User: The target is the HTH-type transcriptional activator HxlR from Hyphomicrobiales.

Target sequence: MQKIDLRKAPDAGTWQNEAGFWAKVEEAGANPECDIRRLLRVVLNRWAPLILLNLAQEPRRFGDLRRRIPTLSQKVMTQNLRALEDAGLVSRSVVDTSPPQVTYALEPESGPLIEHLMQIAAWANDYTADA

Starting minibinder: MKEEEVAKELKKELKKLSSDDSIMLSFAIGRELSKLAKKLGFTREQRLELTLSFYEKARELQKEGDLSNEEIRDIAVKIFLKFYKKVEKQ

Modelled complex:
């Protein structure tokens, strides 16, 4: 019976290509993948932290979020809000008005995440500040 | 260093900052707080505690209504001086 030698580590350069690394992990047999990696992709992308921090102030309608993040396209905001909802971090509710109002709010479980996001932002601001 | 001089210098730097987005203004202000705190000898832990305290207070007050840029700056100065007094006592 042939045995694969798993003691050979991949080159450090494969870690430098983060997108390629995660794609290979997904293909190689983490399908559906590591829940941690999937969640981190949803919450640490380019736009999700800004959306989450705005919702941490108060529940908001879609138009209100658009005004607060004007550089974010409607399509990308919808994609992010749906991903956050699917992850259980954001709730979407429809108020029975005419026309109906759609409002987004943080799920209670997102509180600790907001704390961590603020700590990361504070650290990054301090790290990049000139002395 | 006199507290009065620190407050004056900080107000001068913060007045250069403005934004329609309160989150972005708060981060820009927090960056300036870190810069001055580094010059005054705050440790990294002290600087992070300082800036996190500012961010939390600004967000808390923003829930009651939009703060003007000047009001946000005033909060930052008040919190900075509170922490500066603690650092000086040590």
């Amino acid at each position: 019976m042939q045995k694969i030698d798993l003691r050979k580590a991949p080159d450090a350069g494969t870690w430098q290509n983060e997108a390629g690394f995660w794609a290979k992990v997904e293909e190689a047999g983490a399908n559906p993948e590591c829940d941690i990696r999937r969640l981190l992709r949803v919450v640490l992308n380019r736009w999700a932290p800004l959306i989450l921090l705005n919702l941490a102030q108060e529940p908001r309608r879609f138009g209100d979020l658009r005004r607060r993040i004007p550089t974010l396209s409607q399509k990308v905001m919808t994609q992010n809000l749906r991903a956050l909802e699917d992850a259980g971090l954001v709730s979407r509710s429809v108020v029975d008005t005419s026309p109906p109002q759609v409002t987004y709010a943080l799920e209670p479980e997102s509180g600790p995440l907001i704390e961590h996001l603020m700590q990361i932002a504070a650290w990054a601001n301090d790290y990049t500040a000139d002395a | 260093m006199k507290e009065e001089e620190v407050a004056k210098e900080l107000k001068k730097e913060l007045k250069k900052l403005s934004s329609d987005d309160s989150i972005m203004l708060s981060f820009a202000i927090g960056r300036e707080l870190s810069k001055l705190a580094k010059k005054l000898g705050f440790t990294r832990e002290q600087r992070l505690e300082l800036t996190l305290s500012f961010y939390e207070k600004a967000r808390e007050l923003q829930k009651e209504g939009d703060l003007s840029n000047e009001e946000i700056r005033d909060i930052a100065v008040k919190i900075f001086l509170k922490f500066y007094k603690k650092v000086e006592k040590q």

Expert: All structures and outcomes here are computed predictions, not experimental measurements.

User: The first candidate combines D21A, R31K, L48R and L52V. Binder Asp21 grazes target Arg68, Arg31 hydrogen-bonds to Thr128, and the leucines flank Ala122. Would its grip loosen?

Expert: Yes, the predicted grip loosens greatly, and no reliable pose emerges. Charging one packed leucine and shortening the other may spoil a hydrophobic contact, but no mutation is isolated.

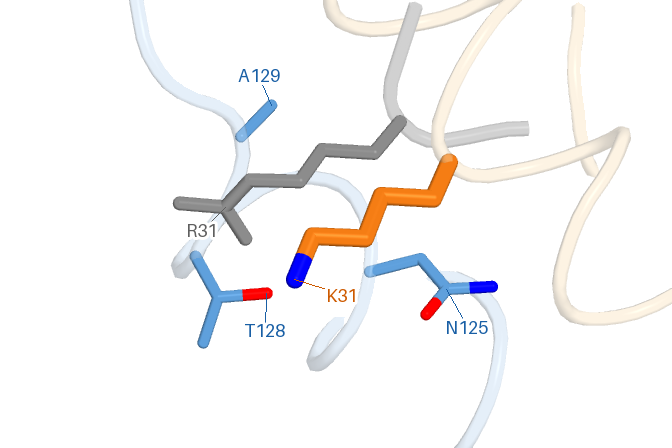
R31K near target Asn125, Thr128 and Ala129, with the old side chain gray, the new one orange and target residues blue. In every panel, a dashed line is a polar contact in that particular model; the description keeps to bonds found in a majority of the models.

User: Next are L52P and Y55F. Both old residues touch target Met118 and Ala122, and Tyr55 hydrogen-bonds to Asn125. Is this a better binder?

Expert: No, it is predicted to be worse. Pro52 loses target Met118, while Phe55 gains Ala121 but has no hydroxyl for Asn125. Proline may strain the binder's third helix, though either mutation could contribute.

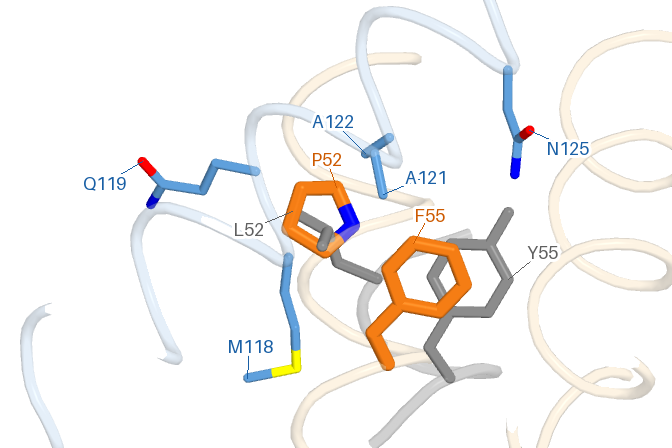
Y55F and L52P near target Met118, Gln119, Ala121, Ala122 and Asn125.

User: Take F27E, R44M, Y55D and Q62L. Binder Phe27 and Tyr55 both rest on target Met118, while Arg44 brushes Trp123 and Gln62 brushes Gln57. Beneficial, detrimental or neutral?

Expert: Strongly detrimental in the prediction, with no dependable placement. Swapping aromatic rings for acids on a nonpolar surface is a plausible cause among several.

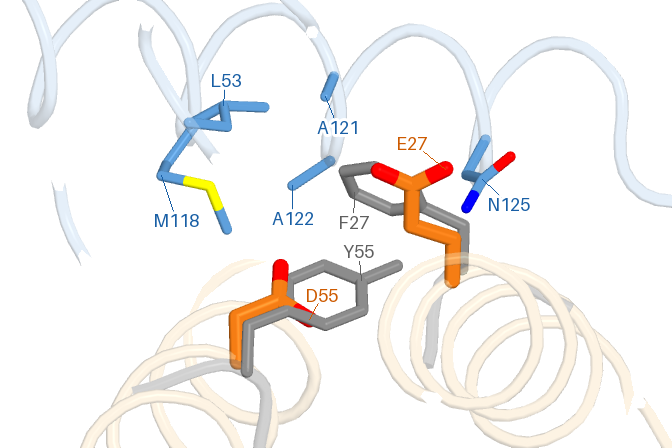
F27E and Y55D, overlaid on the earlier pose, near target Leu53, Met118, Ala121, Ala122 and Asn125.

User: Binder Phe27 covers target Leu53, Met118 and Ala121. Does F27L alone sacrifice binding strength?

Expert: Yes, predicted strength falls. Leu27 keeps a backbone hydrogen bond to target Asn125 but loses that packing. Being hydrophobic seems insufficient without the ring's size and shape.

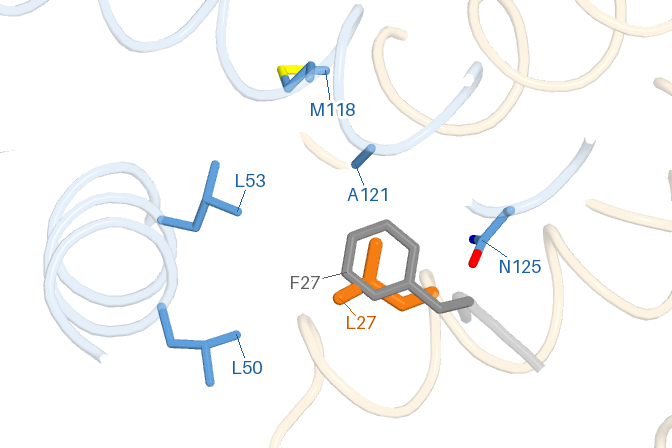
F27L near target Leu50, Leu53, Met118, Ala121 and Asn125.

User: Consider I23V, F27E, R31H and K63E. Binder Ile23 and Phe27 meet target Leu53, Arg31 bonds to Thr128, and Lys63 skims Ala56 and Gln57. Might this bind more poorly?

Expert: Yes, far poorer binding is expected, and the pose is uncertain. Less hydrophobic cover for target Leu53 may contribute, but the effects cannot be separated.

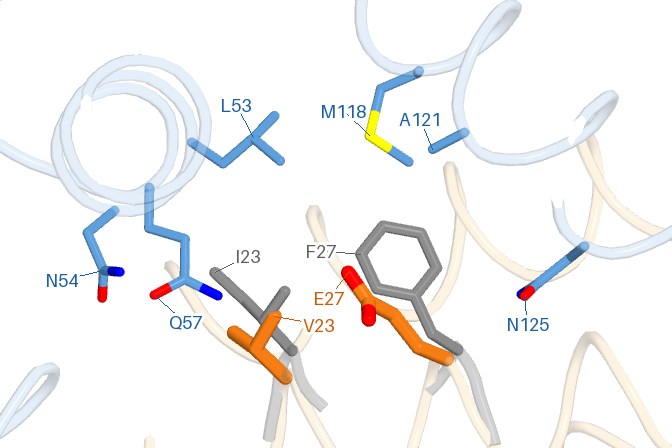
I23V and F27E, overlaid on the earlier pose, near target Leu53, Asn54, Gln57, Met118, Ala121 and Asn125.

User: Binder Arg44 only grazes target Trp123, Asp126 and Tyr127. What does R44F do to affinity?

Expert: It sharply reduces predicted affinity, leaving no trustworthy pose. Such light contacts do not explain this, though positive charge near target Asp126 may matter.

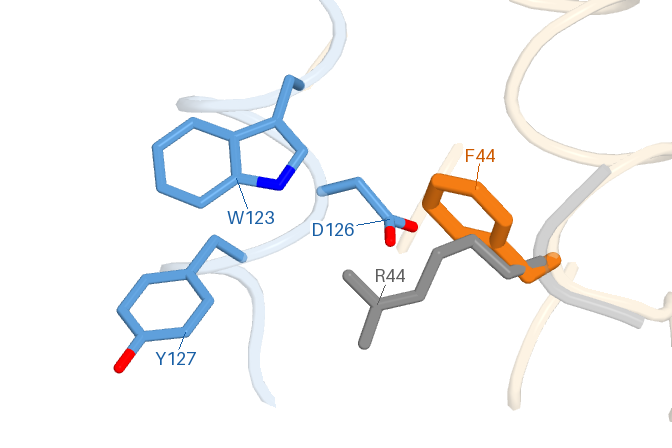
R44F near target Trp123, Asp126 and Tyr127.

User: Binder Lys35 lies against target Ala129 and Asp130, and Lys38 hydrogen-bonds to the backbone of Asp126 and Ala129. Would K35V with K38W loosen the grip?

Expert: Yes, the modelled grip is much looser, with no settled arrangement. Flexible, positive side chains probably suit the target's acidic tail better than these hydrophobic ones.

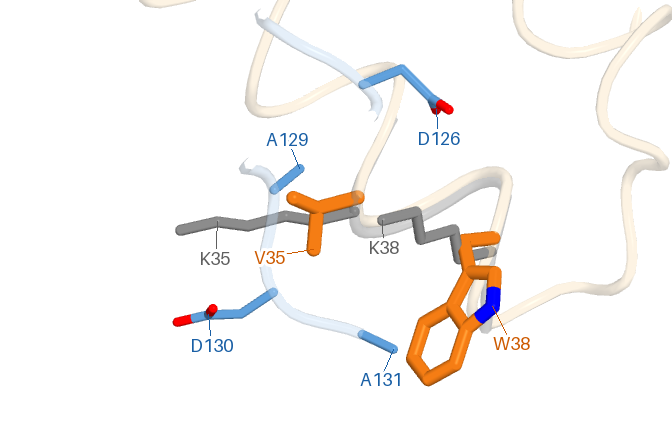
K38W and K35V, overlaid on the earlier pose, near target Asp126, Ala129, Asp130 and Ala131.

User: Binder Leu48 nestles against target Ala122, Trp123 and Asp126. Does L48R by itself make a better binder?

Expert: No, a much worse one is predicted, without a credible pose. Despite the nearby aspartate, the site seems to need nonpolar packing. This mutation could suffice to explain the first candidate's result.

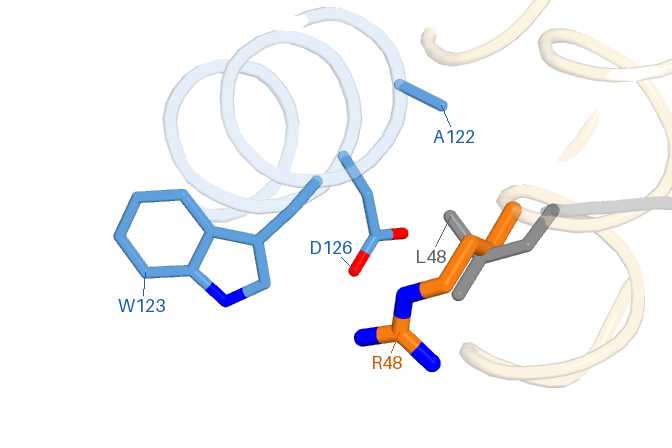
L48R near target Ala122, Trp123 and Asp126.

User: Binder Arg31 hydrogen-bonds to the side chain and backbone of target Thr128, and Ser34 lightly touches Asp126 and Ala129. How would you label R31H with S34N?

Expert: Highly detrimental by prediction, and the binder cannot be placed reliably. Histidine may be too short for arginine's bonds, or the larger Asn34 may crowd the interface.

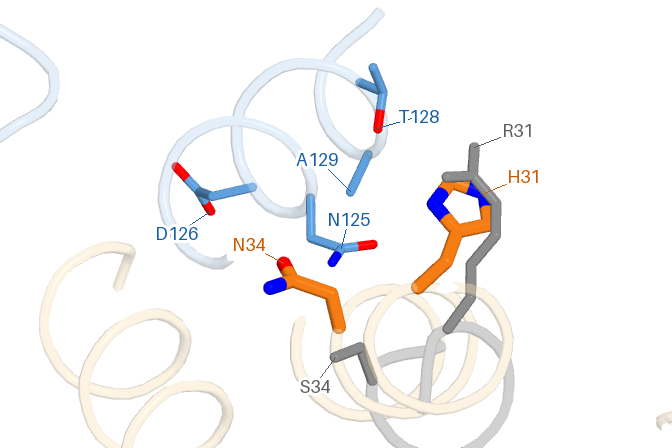
R31H and S34N near target Asn125, Asp126, Thr128 and Ala129.

User: Binder Arg47 forms a salt bridge with target Asp126. Does R47V sacrifice strength?

Expert: Yes, computed strength drops steeply, and no clear pose remains. Valine cannot pair with aspartate, so the bridge looks important. The starting sequence remains the best design so far.

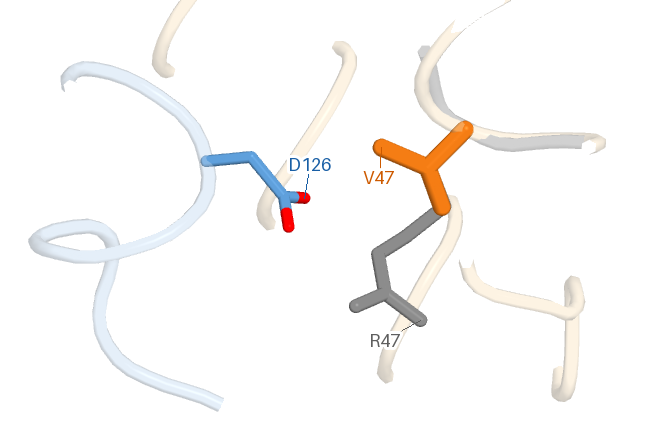
R47V, overlaid on the earlier pose, near target Asp126.

User: Binder Leu14 has no consistent target contact, and Thr51 just reaches target Ala122. Might L14I with T51Q bind more poorly?

Expert: No, it is expected to bind better and becomes the best design so far. Gln51 presses against target Ala122 and hydrogen-bonds to its backbone and to Asn125. That longer polar reach probably explains the gain, although Ile14, still without steady contact, could act indirectly.

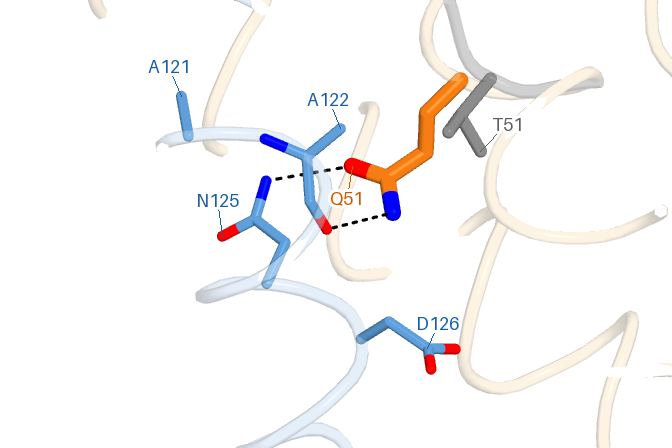
T51Q near target Ala121, Ala122, Asn125 and Asp126.

User: That design now receives K11R and Y55F. Binder Lys11 makes no lasting contact, while Tyr55 touches target Met118 and Ala122 and bonds to Asn125. What happens to affinity?

Expert: Predicted affinity stays about the same, so neither mutation is kept. Arg11 still lacks steady contact, and Phe55 keeps the packing without the hydrogen bond. The hydroxyl looks dispensable, perhaps because binder Gln51 also bonds to target Asn125.

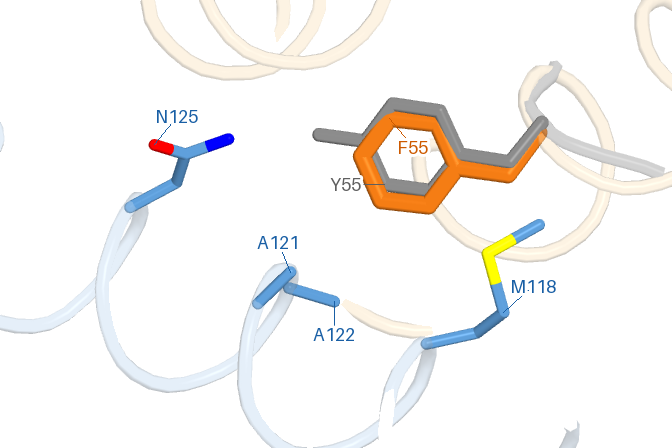
Y55F near target Met118, Ala121, Ala122 and Asn125.

User: Next come D21E, Y55F, R59L and Q62S. In the best design so far, binder Asp21 touches target Arg68, Tyr55 bonds to Asn125, Arg59 pairs with Glu115, and Gln62 meets Gln57. Would the grip loosen?

Expert: No, the predicted grip tightens, and all four mutations carry forward. Glu21 shifts to target Pro70, Phe55 adds Ala121, and Ser62 stays on Gln57. Leu59 trades the salt bridge for contact with Ala56 and Gln57. The added packing may outweigh the lost polar bonds, but no single mutation can be credited.

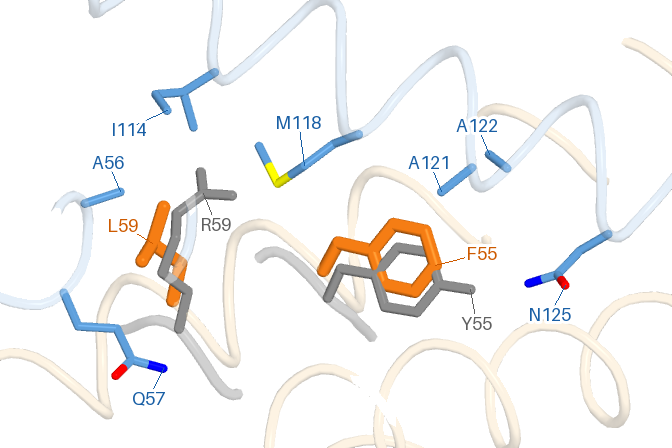
Y55F and R59L near target Ala56, Gln57, Ile114, Met118, Ala121, Ala122 and Asn125.

User: Binder Lys63 now lies along target Gln57. Does K63N make a better binder?

Expert: No, the prediction is worse. Asn63 only brushes target Ala56, Gln57 and Glu58. It probably lacks lysine's reach, and losing positive charge near Glu58 may also cost something.

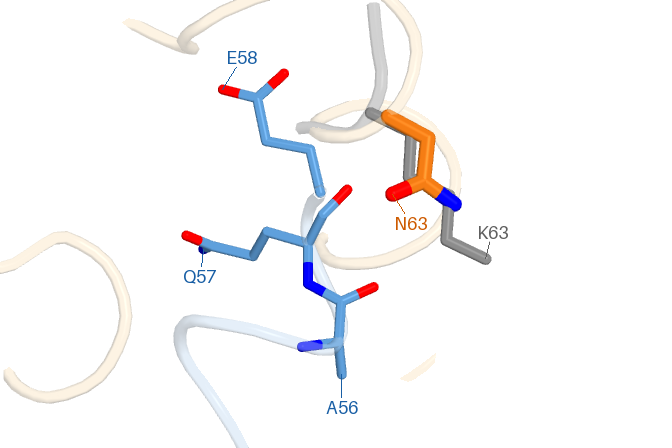
K63N near target Ala56, Gln57 and Glu58.

User: Binder Phe27 rests on target Leu53 and Ala121, and Leu52 on Met118, Gln119 and Ala122. Is F27P with L52M beneficial, detrimental or neutral?

Expert: It is predicted to be severely detrimental. Pro27 retains only the backbone bond to target Asn125, and Met52 loses Ala122. The binder also loses contacts with target Leu53, Arg68 and Pro70. Proline may distort its second helix as well as removing the ring, though Met52 could share the blame.

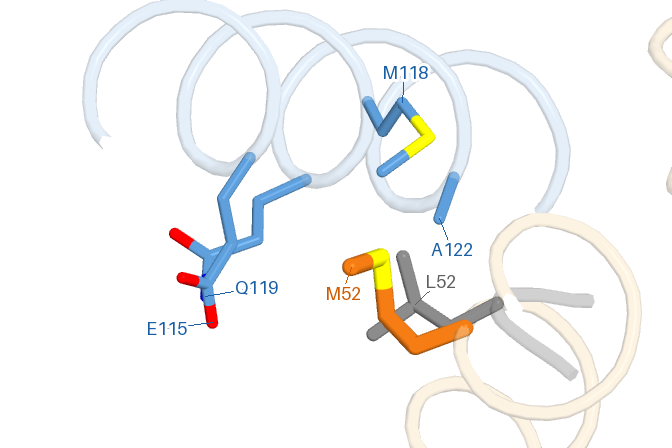
L52M near target Glu115, Met118, Gln119 and Ala122.

User: Binder Glu56 makes only glancing contact with target Met118. Does E56R sacrifice strength?

Expert: No, predicted strength improves, and the mutation is kept. Arg56 forms a salt bridge with target Glu115. Reversing the charge likely removes some repulsion and gives Glu115 back the positive partner it lost with R59L.

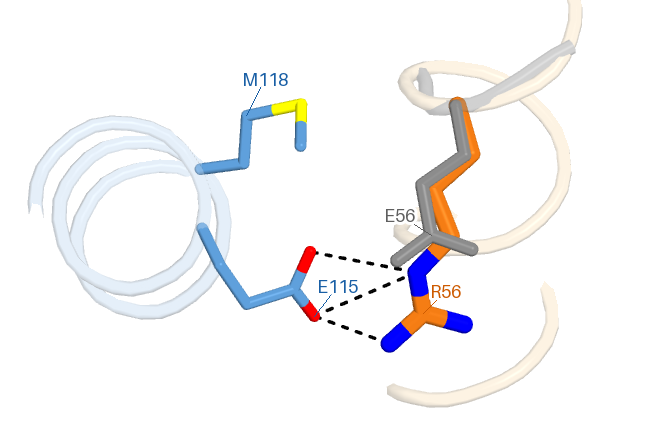
E56R near target Glu115 and Met118.

User: Which design is best overall, and what does this target want?

Expert: The best carries L14I, D21E, T51Q, Y55F, E56R, R59L and Q62S. It is predicted to bind far better than the start, with a confidently modelled interface.

Final sequence: MKEEEVAKELKKEIKKLSSDESIMLSFAIGRELSKLAKKLGFTREQRLELQLSFFRKALELSKEGDLSNEEIRDIAVKIFLKFYKKVEKQ

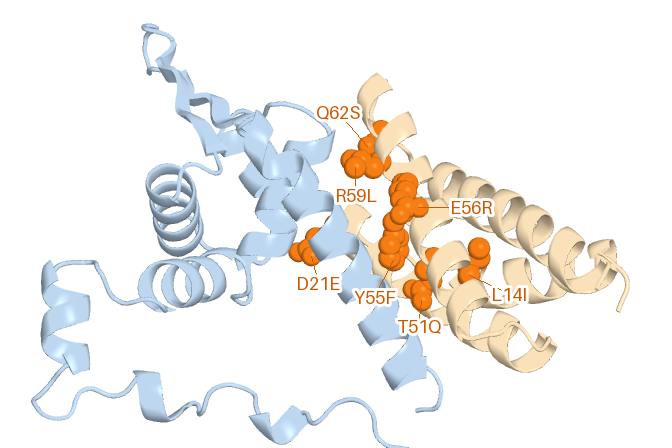
The whole final complex, with the target pale blue, the binder pale orange and side chains that differ from the start as orange spheres.

The predictions favor a hydrophobic center over target Leu53, Met118, Ala121 and Ala122. The binder supplies it with a large ring at 27, an aromatic at 55, leucines at 48 and 52, and Ile23. Beside these, a long polar side chain such as binder Gln51 reaches target Asn125 and the Ala122 backbone.

Around the edge, they favor long, positive binder side chains: Arg47 for target Asp126, Arg56 for Glu115, and Lys63 along Gln57. Binder Arg44 is worth keeping despite its light contacts. So are Arg31, Lys35 and Lys38 along the target's tail, although these change only alongside other mutations.

The predictions disfavor charge at binder position 48, a smaller side chain at 27, and stripping positive charge from the edge. Less certainly, they argue against acids in the hydrophobic center and proline in the contacting helices.